# Redesigning a nanobody against bacterial thioredoxin 1

The target is bacterial thioredoxin 1: MEEWKPDQLKQSLDNGDKVFLKLWKRGCGICKLSNSATDRMEKNNTHGLTFAKINVDDHPEMLDLAGTGSLPLFFVFADKEKKGMYTGFKGLEKLQEFVDESLS

The starting nanobody, numbered sequentially along its chain, is: DVQLVESGGGLVQPGGSLRLSCAYSGSDFRIIIVDWYRQAPGKERELVAGIYRNSRTGADSTNYADSVKGRFTISRDSAKNTVYLQMNSLKPEDTAVYYCNALVPRGRRVGLYWGQGTQVTVSS

Backbone model:
Amino acid sequence: MEEWKPDQLKQSLDNGDKVFLKLWKRGCGICKLSNSATDRMEKNNTHGLTFAKINVDDHPEMLDLAGTGSLPLFFVFADKEKKGMYTGFKGLEKLQEFVDESLS
Amino acid sequence: DVQLVESGGGLVQPGGSLRLSCAYSGSDFRIIIVDWYRQAPGKERELVAGIYRNSRTGADSTNYADSVKGRFTISRDSAKNTVYLQMNSLKPEDTAVYYCNALVPRGRRVGLYWGQGTQVTVSS
């Protein structure tokens, strides 16, 4: 997953891209546990999503997308709108279900 | 909800200058990113310039399309809830409708907000 700044997210949304976004911070054990799952989801990419992550230590304003500070956070954007939000990590299957439901 | 209003467009001769304003209003002015786009007749809308506040450093970060670098300057005045685009050394190819557009990451609701546009015409 590519590391983004907030302006890259906005430019992708302005272009009409479908985006899977992870918010993470340094020292987040659960964020690290999700890395292999999100890499595998990006490789298998069944929906044509652009995968990206933003570090909230560097960009704390991004937490306003969720109204919570619990990490990791995952978002699906499509049609220039937030389609879903998922808090935490409970395995690849649950995260893939979230993506599928957000885009259905 | 956030509302964006562009102003400052008009007719100007080549080599002239204009300053566009993007005024925003609403319950939250934590607008992270504001971009200026333009659309000329028969062309797709293109990014002109962008500005965002890095909340860790408190500094503004700016970017520009290659076609306007050195001629256009984006800036913001947070006290007035306004982003400016200073356009100098204007050329006929800068003729377009200019739009401001913002990302407002707020609560559970996130949206891209567009203004209605302001016409800039550069003609002798």

Every structure and binding outcome here comes from prediction rather than experiment.

1. What happens when the nanobody's CDR1 takes the replacement D35→S? The change is predicted to be beneficial, and this design becomes the template, the best so far and the basis for the next step. The aspartate forms a salt bridge with the target's K10 but also sits near the target's negatively charged D14. Serine holds K10 through a hydrogen bond while carrying no charge, so relief from repulsion probably outweighs the lost salt bridge. The binder's Y52 also gains contact with target H59.

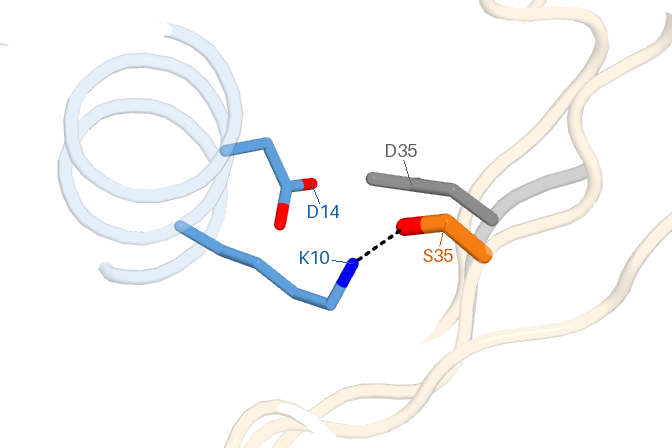
D35→S beside target K10 and D14, with the old side chain in gray, the new one in orange and target residues in blue. Each close-up shows one of several predicted models, with close polar atoms joined by dashes; the text follows the consensus of the predictions, so the two can differ.

2. How does Y52→F, in CDR2, fare? It is predicted to be strongly deleterious, and the template keeps its tyrosine. Y52 rests against the target's P6, D7 and H59, whereas the phenylalanine variant cannot be placed reliably on the target. Only a hydroxyl separates the two side chains, which suggests that a polar group matters on this partly polar surface, though no specific hydrogen bond accounts for so large an effect.

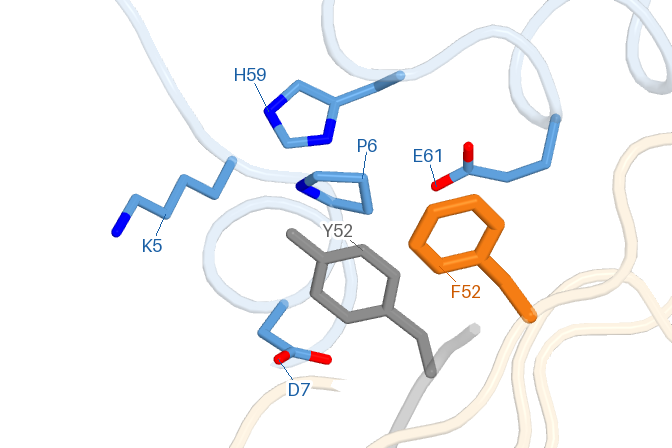
Y52→F with target K5, P6, D7, H59 and E61.

3. What does an aromatic ring do at binder position 35, with S35→F? The prediction is strongly deleterious, so serine stays. In the template it hydrogen bonds to target K10, but with phenylalanine no dependable binding arrangement emerges. The ring cannot make that bond, and it is probably too bulky and greasy for a spot beside the target's charged K10 and D14.

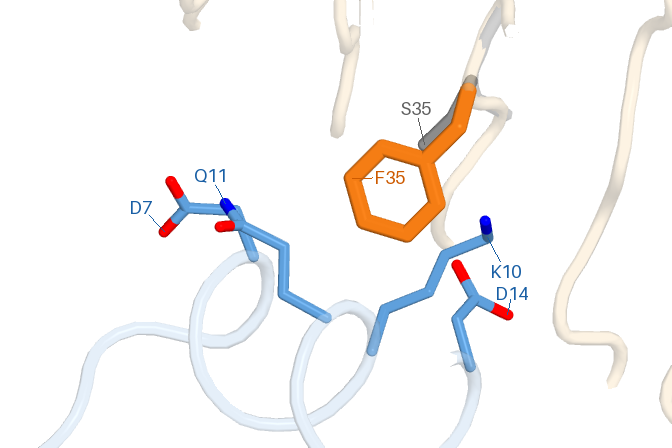
S35→F laid onto the earlier design's pose, with target D7, K10, Q11 and D14.

4. What follows from N54→Y in CDR2? This replacement is predicted to be strongly deleterious and is dropped. The asparagine makes a hydrogen bond to the backbone of target D58, while the tyrosine variant has no convincing docked position. Bonding to a backbone requires the right reach and angle, which a long, rigid ring is unlikely to reproduce.

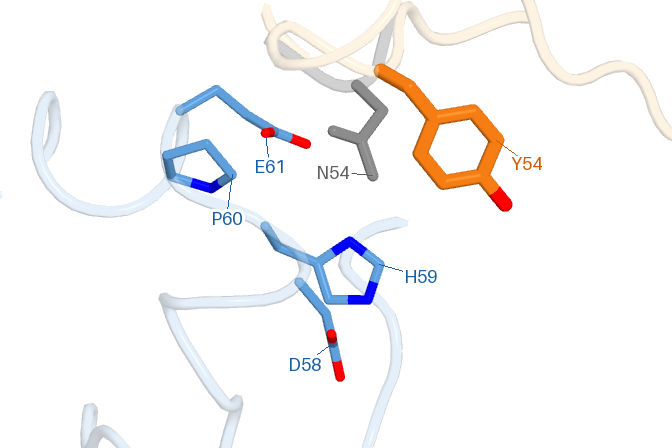
N54→Y near target D58, H59, P60 and E61.

5. Does side-chain branching matter in CDR1, as in I33→L? It appears to, since the swap is predicted to be deleterious, and isoleucine is retained. I33 touches target P6 and K10, but leucine reaches only K10 and the nanobody shifts. Binder Y37 loses its hydrogen bond and packing with target D14, and binder Y52 leaves P6. New contacts, from binder I32 to target E61 and D64 and from binder L47 to target D7, apparently fail to compensate.

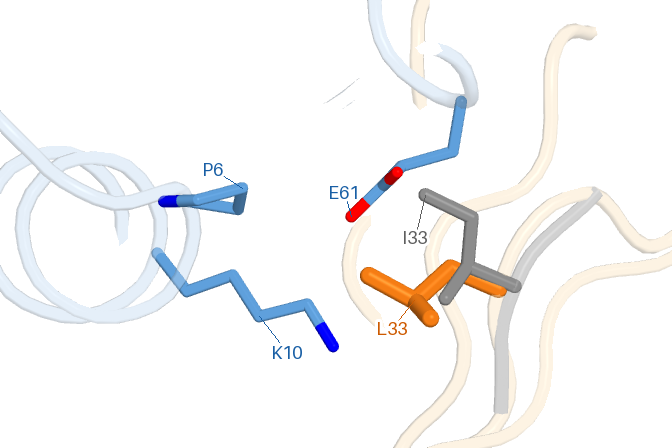
I33→L with the old binder laid onto the new pose, showing target P6, K10 and E61.

6. What if the CDR2 amide becomes an acid, through N54→D? The result is predicted to be deleterious, leaving the template unchanged. Asparagine's hydrogen bond to the backbone of target D58 gives way to a glancing contact. Binder S55 also loses a backbone hydrogen bond with target E61, and binder R56 ends up near the like-charged target R26. Aspartate's side chain cannot donate a hydrogen bond, and its charge probably suits this acidic stretch poorly.

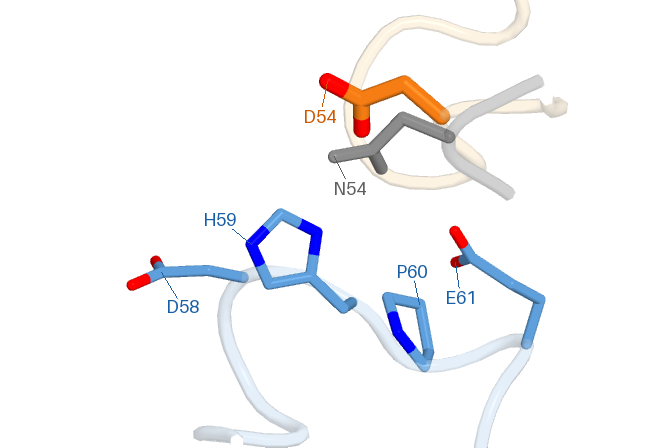
N54→D alongside target D58, H59, P60 and E61.

7. How does the larger ring of Y52→W affect CDR2? It is predicted to be beneficial, and W52 joins S35 in the template. Tryptophan keeps the contacts with target P6 and D7 while giving up H59. Nearby, binder N54 now meets target P60, and binder S55 trades a hydrogen bond to target E61 for packing against it. In CDR3, L112 gains contact with target D14. The benefit may come from the broad indole surface together with these small adjustments.

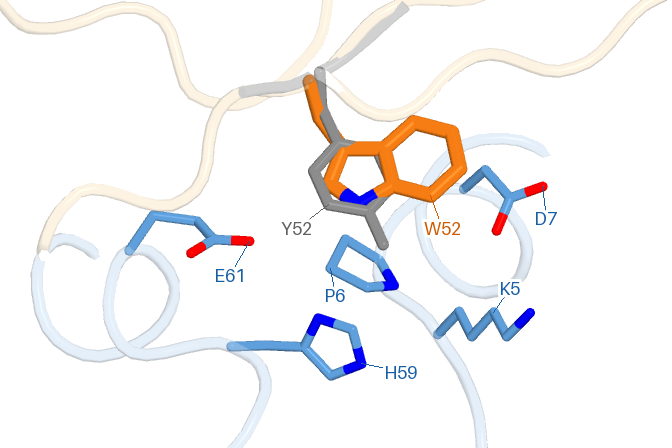
Y52→W among target K5, P6, D7, H59 and E61.

8. With W52 in place, what does N54→D do? Here it is predicted to be strongly deleterious, and asparagine remains. The template's N54 both bonds to the backbone of target D58 and leans on target P60, while the aspartate variant yields no trustworthy complex. The same chemical mismatch probably applies as before, and the larger penalty hints that the loop depends more on N54 when tryptophan is nearby.

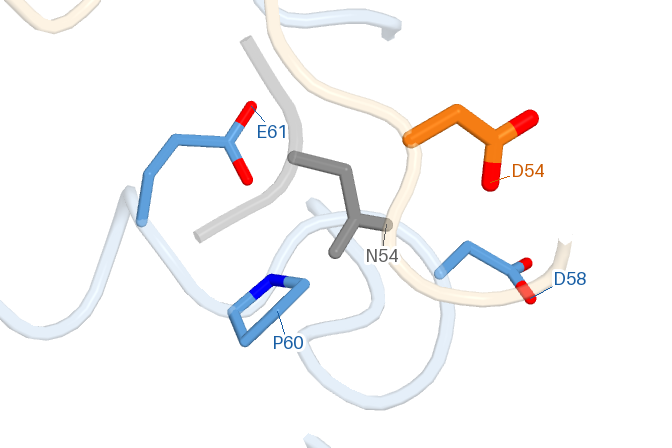
N54→D with target D58, P60 and E61.

9. What comes of I33→Y in CDR1? A strongly deleterious effect is predicted, so the template stands. Isoleucine nestles against target P6 and K10, but with tyrosine the nanobody's placement becomes uncertain. A proline ring and the hydrocarbon stem of a lysine make good partners for a compact aliphatic group, and there may be too little room for an aromatic one.

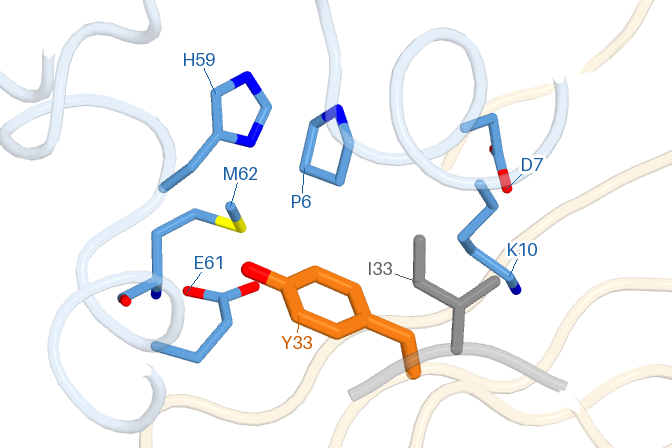
I33→Y amid target P6, D7, K10, H59, E61 and M62.

10. How does the design respond to R30→H, also in CDR1? The replacement is predicted to be neutral, and the template keeps arginine. R30 forms a salt bridge with target D64, and histidine instead hydrogen bonds to that residue and lies against it. One polar interaction seems able to stand in for the other, so a full positive charge may be optional here.

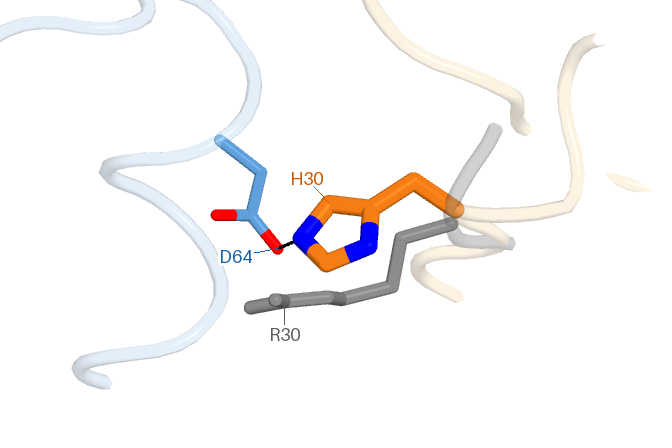
R30→H next to target D64.

11. What happens if S35→D restores the starting residue in CDR1? The reversal is predicted to be strongly deleterious and is not adopted. Serine's hydrogen bond to target K10 is given up, and no reliable bound structure is found. Renewed repulsion from target D14 is a plausible cause. Yet the starting design does dock with D35, and the contacts do not explain why the cost is so much greater alongside W52.

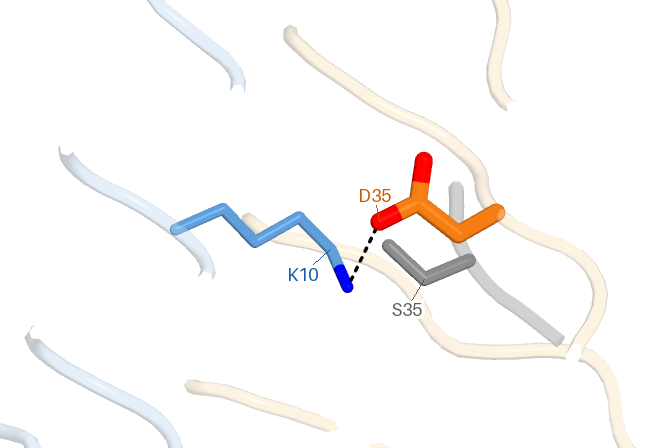
S35→D beside target K10.

12. What does a smaller ring bring to CDR2, with W52→H? It is predicted to be deleterious, so tryptophan carries on. Histidine still touches target P6 but no longer D7, and binder N54 loses its contact with target P60. Taken together, the variants suggest that both size and polarity count at position 52. Tryptophan, tyrosine and histidine all have a polar group and all dock, with the largest doing best, while phenylalanine finds no clear position.

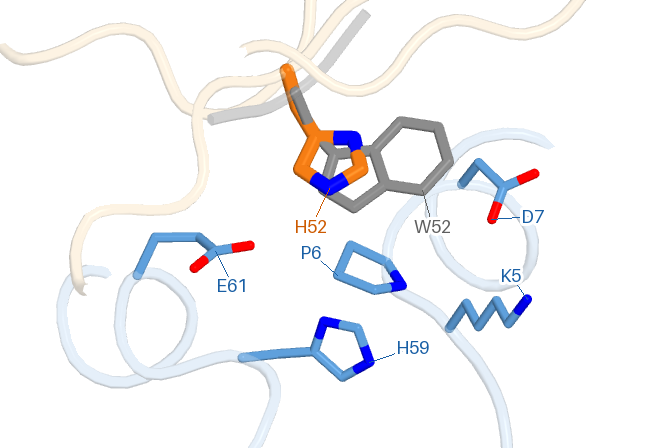
W52→H with target K5, P6, D7, H59 and E61.

13. How does L103→I play out in CDR3? This step is predicted to be strongly deleterious, and leucine is kept. L103 lies against target K10, whereas the isoleucine variant cannot be docked with any certainty. The two residues are alike in size and hydrophobicity, so branching next to the backbone may disturb the fit or the loop's shape. The contact alone does not explain the size of the loss.

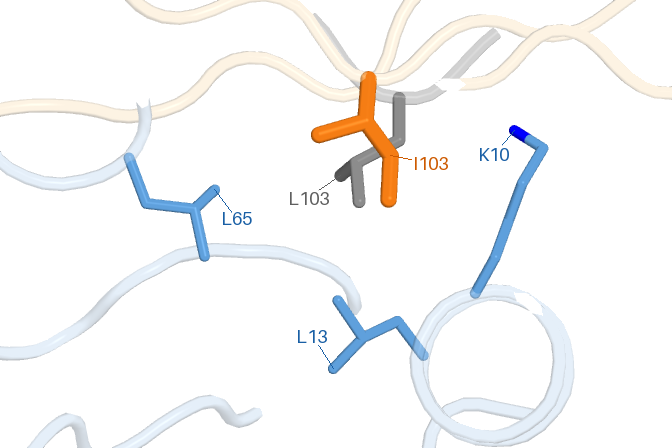
L103→I near target K10, L13 and L65.

14. What is the effect of P105→R, further along CDR3? It is predicted to be strongly beneficial, and R105 enters the template. Proline sits against target D64 and L65. Arginine preserves the L65 contact and hydrogen bonds to the backbone of D64. Binder I32, I33 and W52 gain contacts with target D64, M62 and E61, respectively, although binder S55 loses a backbone hydrogen bond with E61. A long, positive hydrogen-bond donor plausibly suits this acidic helix, even without forming a salt bridge.

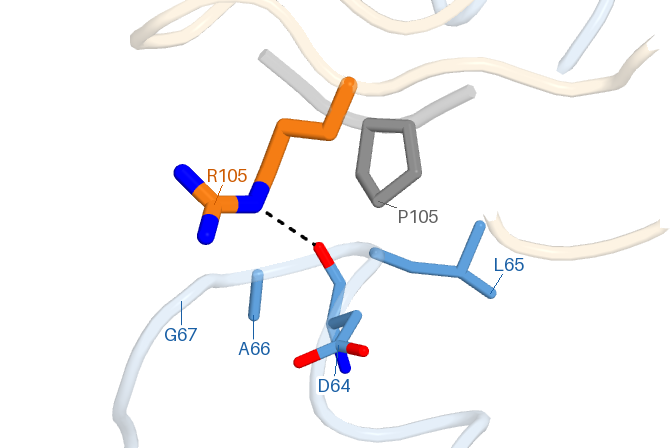
P105→R beside target D64, L65, A66 and G67.

15. What does arginine do in CDR1, as I33→R? The outcome is predicted to be strongly deleterious, and the template is unchanged. I33 now contacts target P6, K10 and M62, while the arginine variant has no credible bound position. The replacement would put a long, charged group into a largely nonpolar contact beside the positive K10. With leucine and tyrosine also losing ground, isoleucine's particular shape seems to matter.

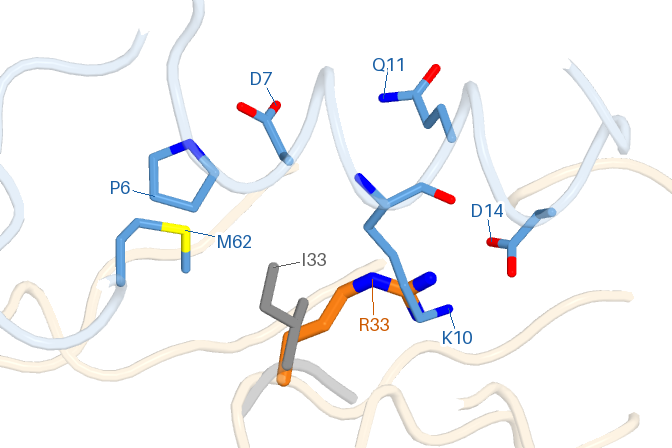
I33→R laid onto the earlier design's pose, with target P6, D7, K10, Q11, D14 and M62.

16. How does N101→V, at the base of CDR3, turn out? It is predicted to be strongly deleterious, so asparagine stays. N101 hydrogen bonds to both K10 and D14 of the target, and with valine the complex is no longer modelled with confidence. An amide can accept a bond from lysine and donate one to aspartate. Valine's side chain can do neither, which probably explains the loss.

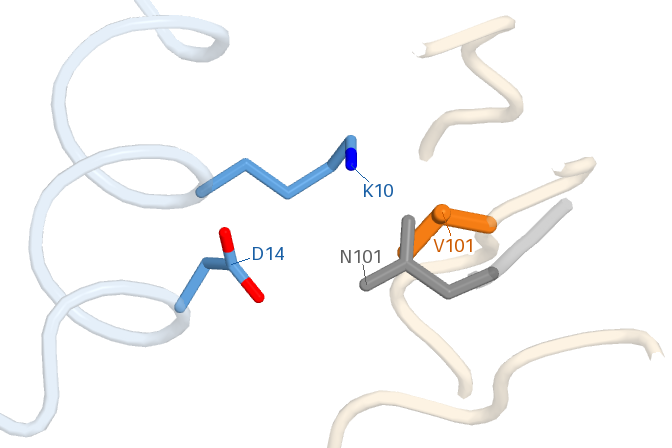
N101→V with target K10 and D14.

The best design overall is the template from step 14, carrying D35→S, Y52→W and P105→R. Together these replacements are predicted to be strongly beneficial relative to the start, and the interface is modelled with confidence.

Its sequence is: DVQLVESGGGLVQPGGSLRLSCAYSGSDFRIIIVSWYRQAPGKERELVAGIWRNSRTGADSTNYADSVKGRFTISRDSAKNTVYLQMNSLKPEDTAVYYCNALVRRGRRVGLYWGQGTQVTVSS

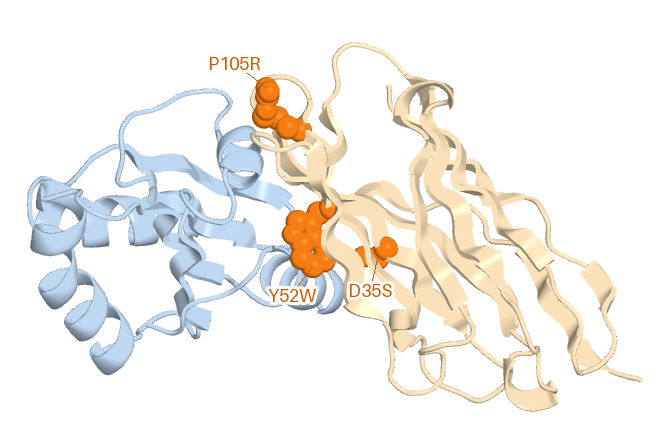
The whole final complex, with the target in pale blue, the binder in pale orange and the side chains that differ from the start as orange spheres.

So what does this target want from a binder? Around the target's K10 and D14, the predictions favor uncharged hydrogen-bonding partners, namely a small serine at binder position 35 and an asparagine at 101. They also favor aliphatic side chains of a particular shape against K10, with isoleucine at 33 and leucine at 103. Binder Y37 bonds to target D14 as well, and binder V110 and L112 pair backbone to backbone with target K82 and K80, though these positions are untested.

Over the target's P6 and D7, the preferred residue at binder position 52 is a large aromatic with a polar group, tryptophan being the best of those tried. Along the acidic stretch from target D57 to D64, the predictions favor hydrogen-bond donors that reach the backbone, asparagine at 54 and arginine at 105. At binder position 30, arginine and histidine serve about equally well against target D64.

The predictions argue against negative charge at binder positions 35 and 54, bulky rings at 33, 35 and 54, arginine at 33, phenylalanine or histidine at 52, and nonpolar valine at 101. Even exchanging leucine and isoleucine at 33 or 103 is expected to weaken binding.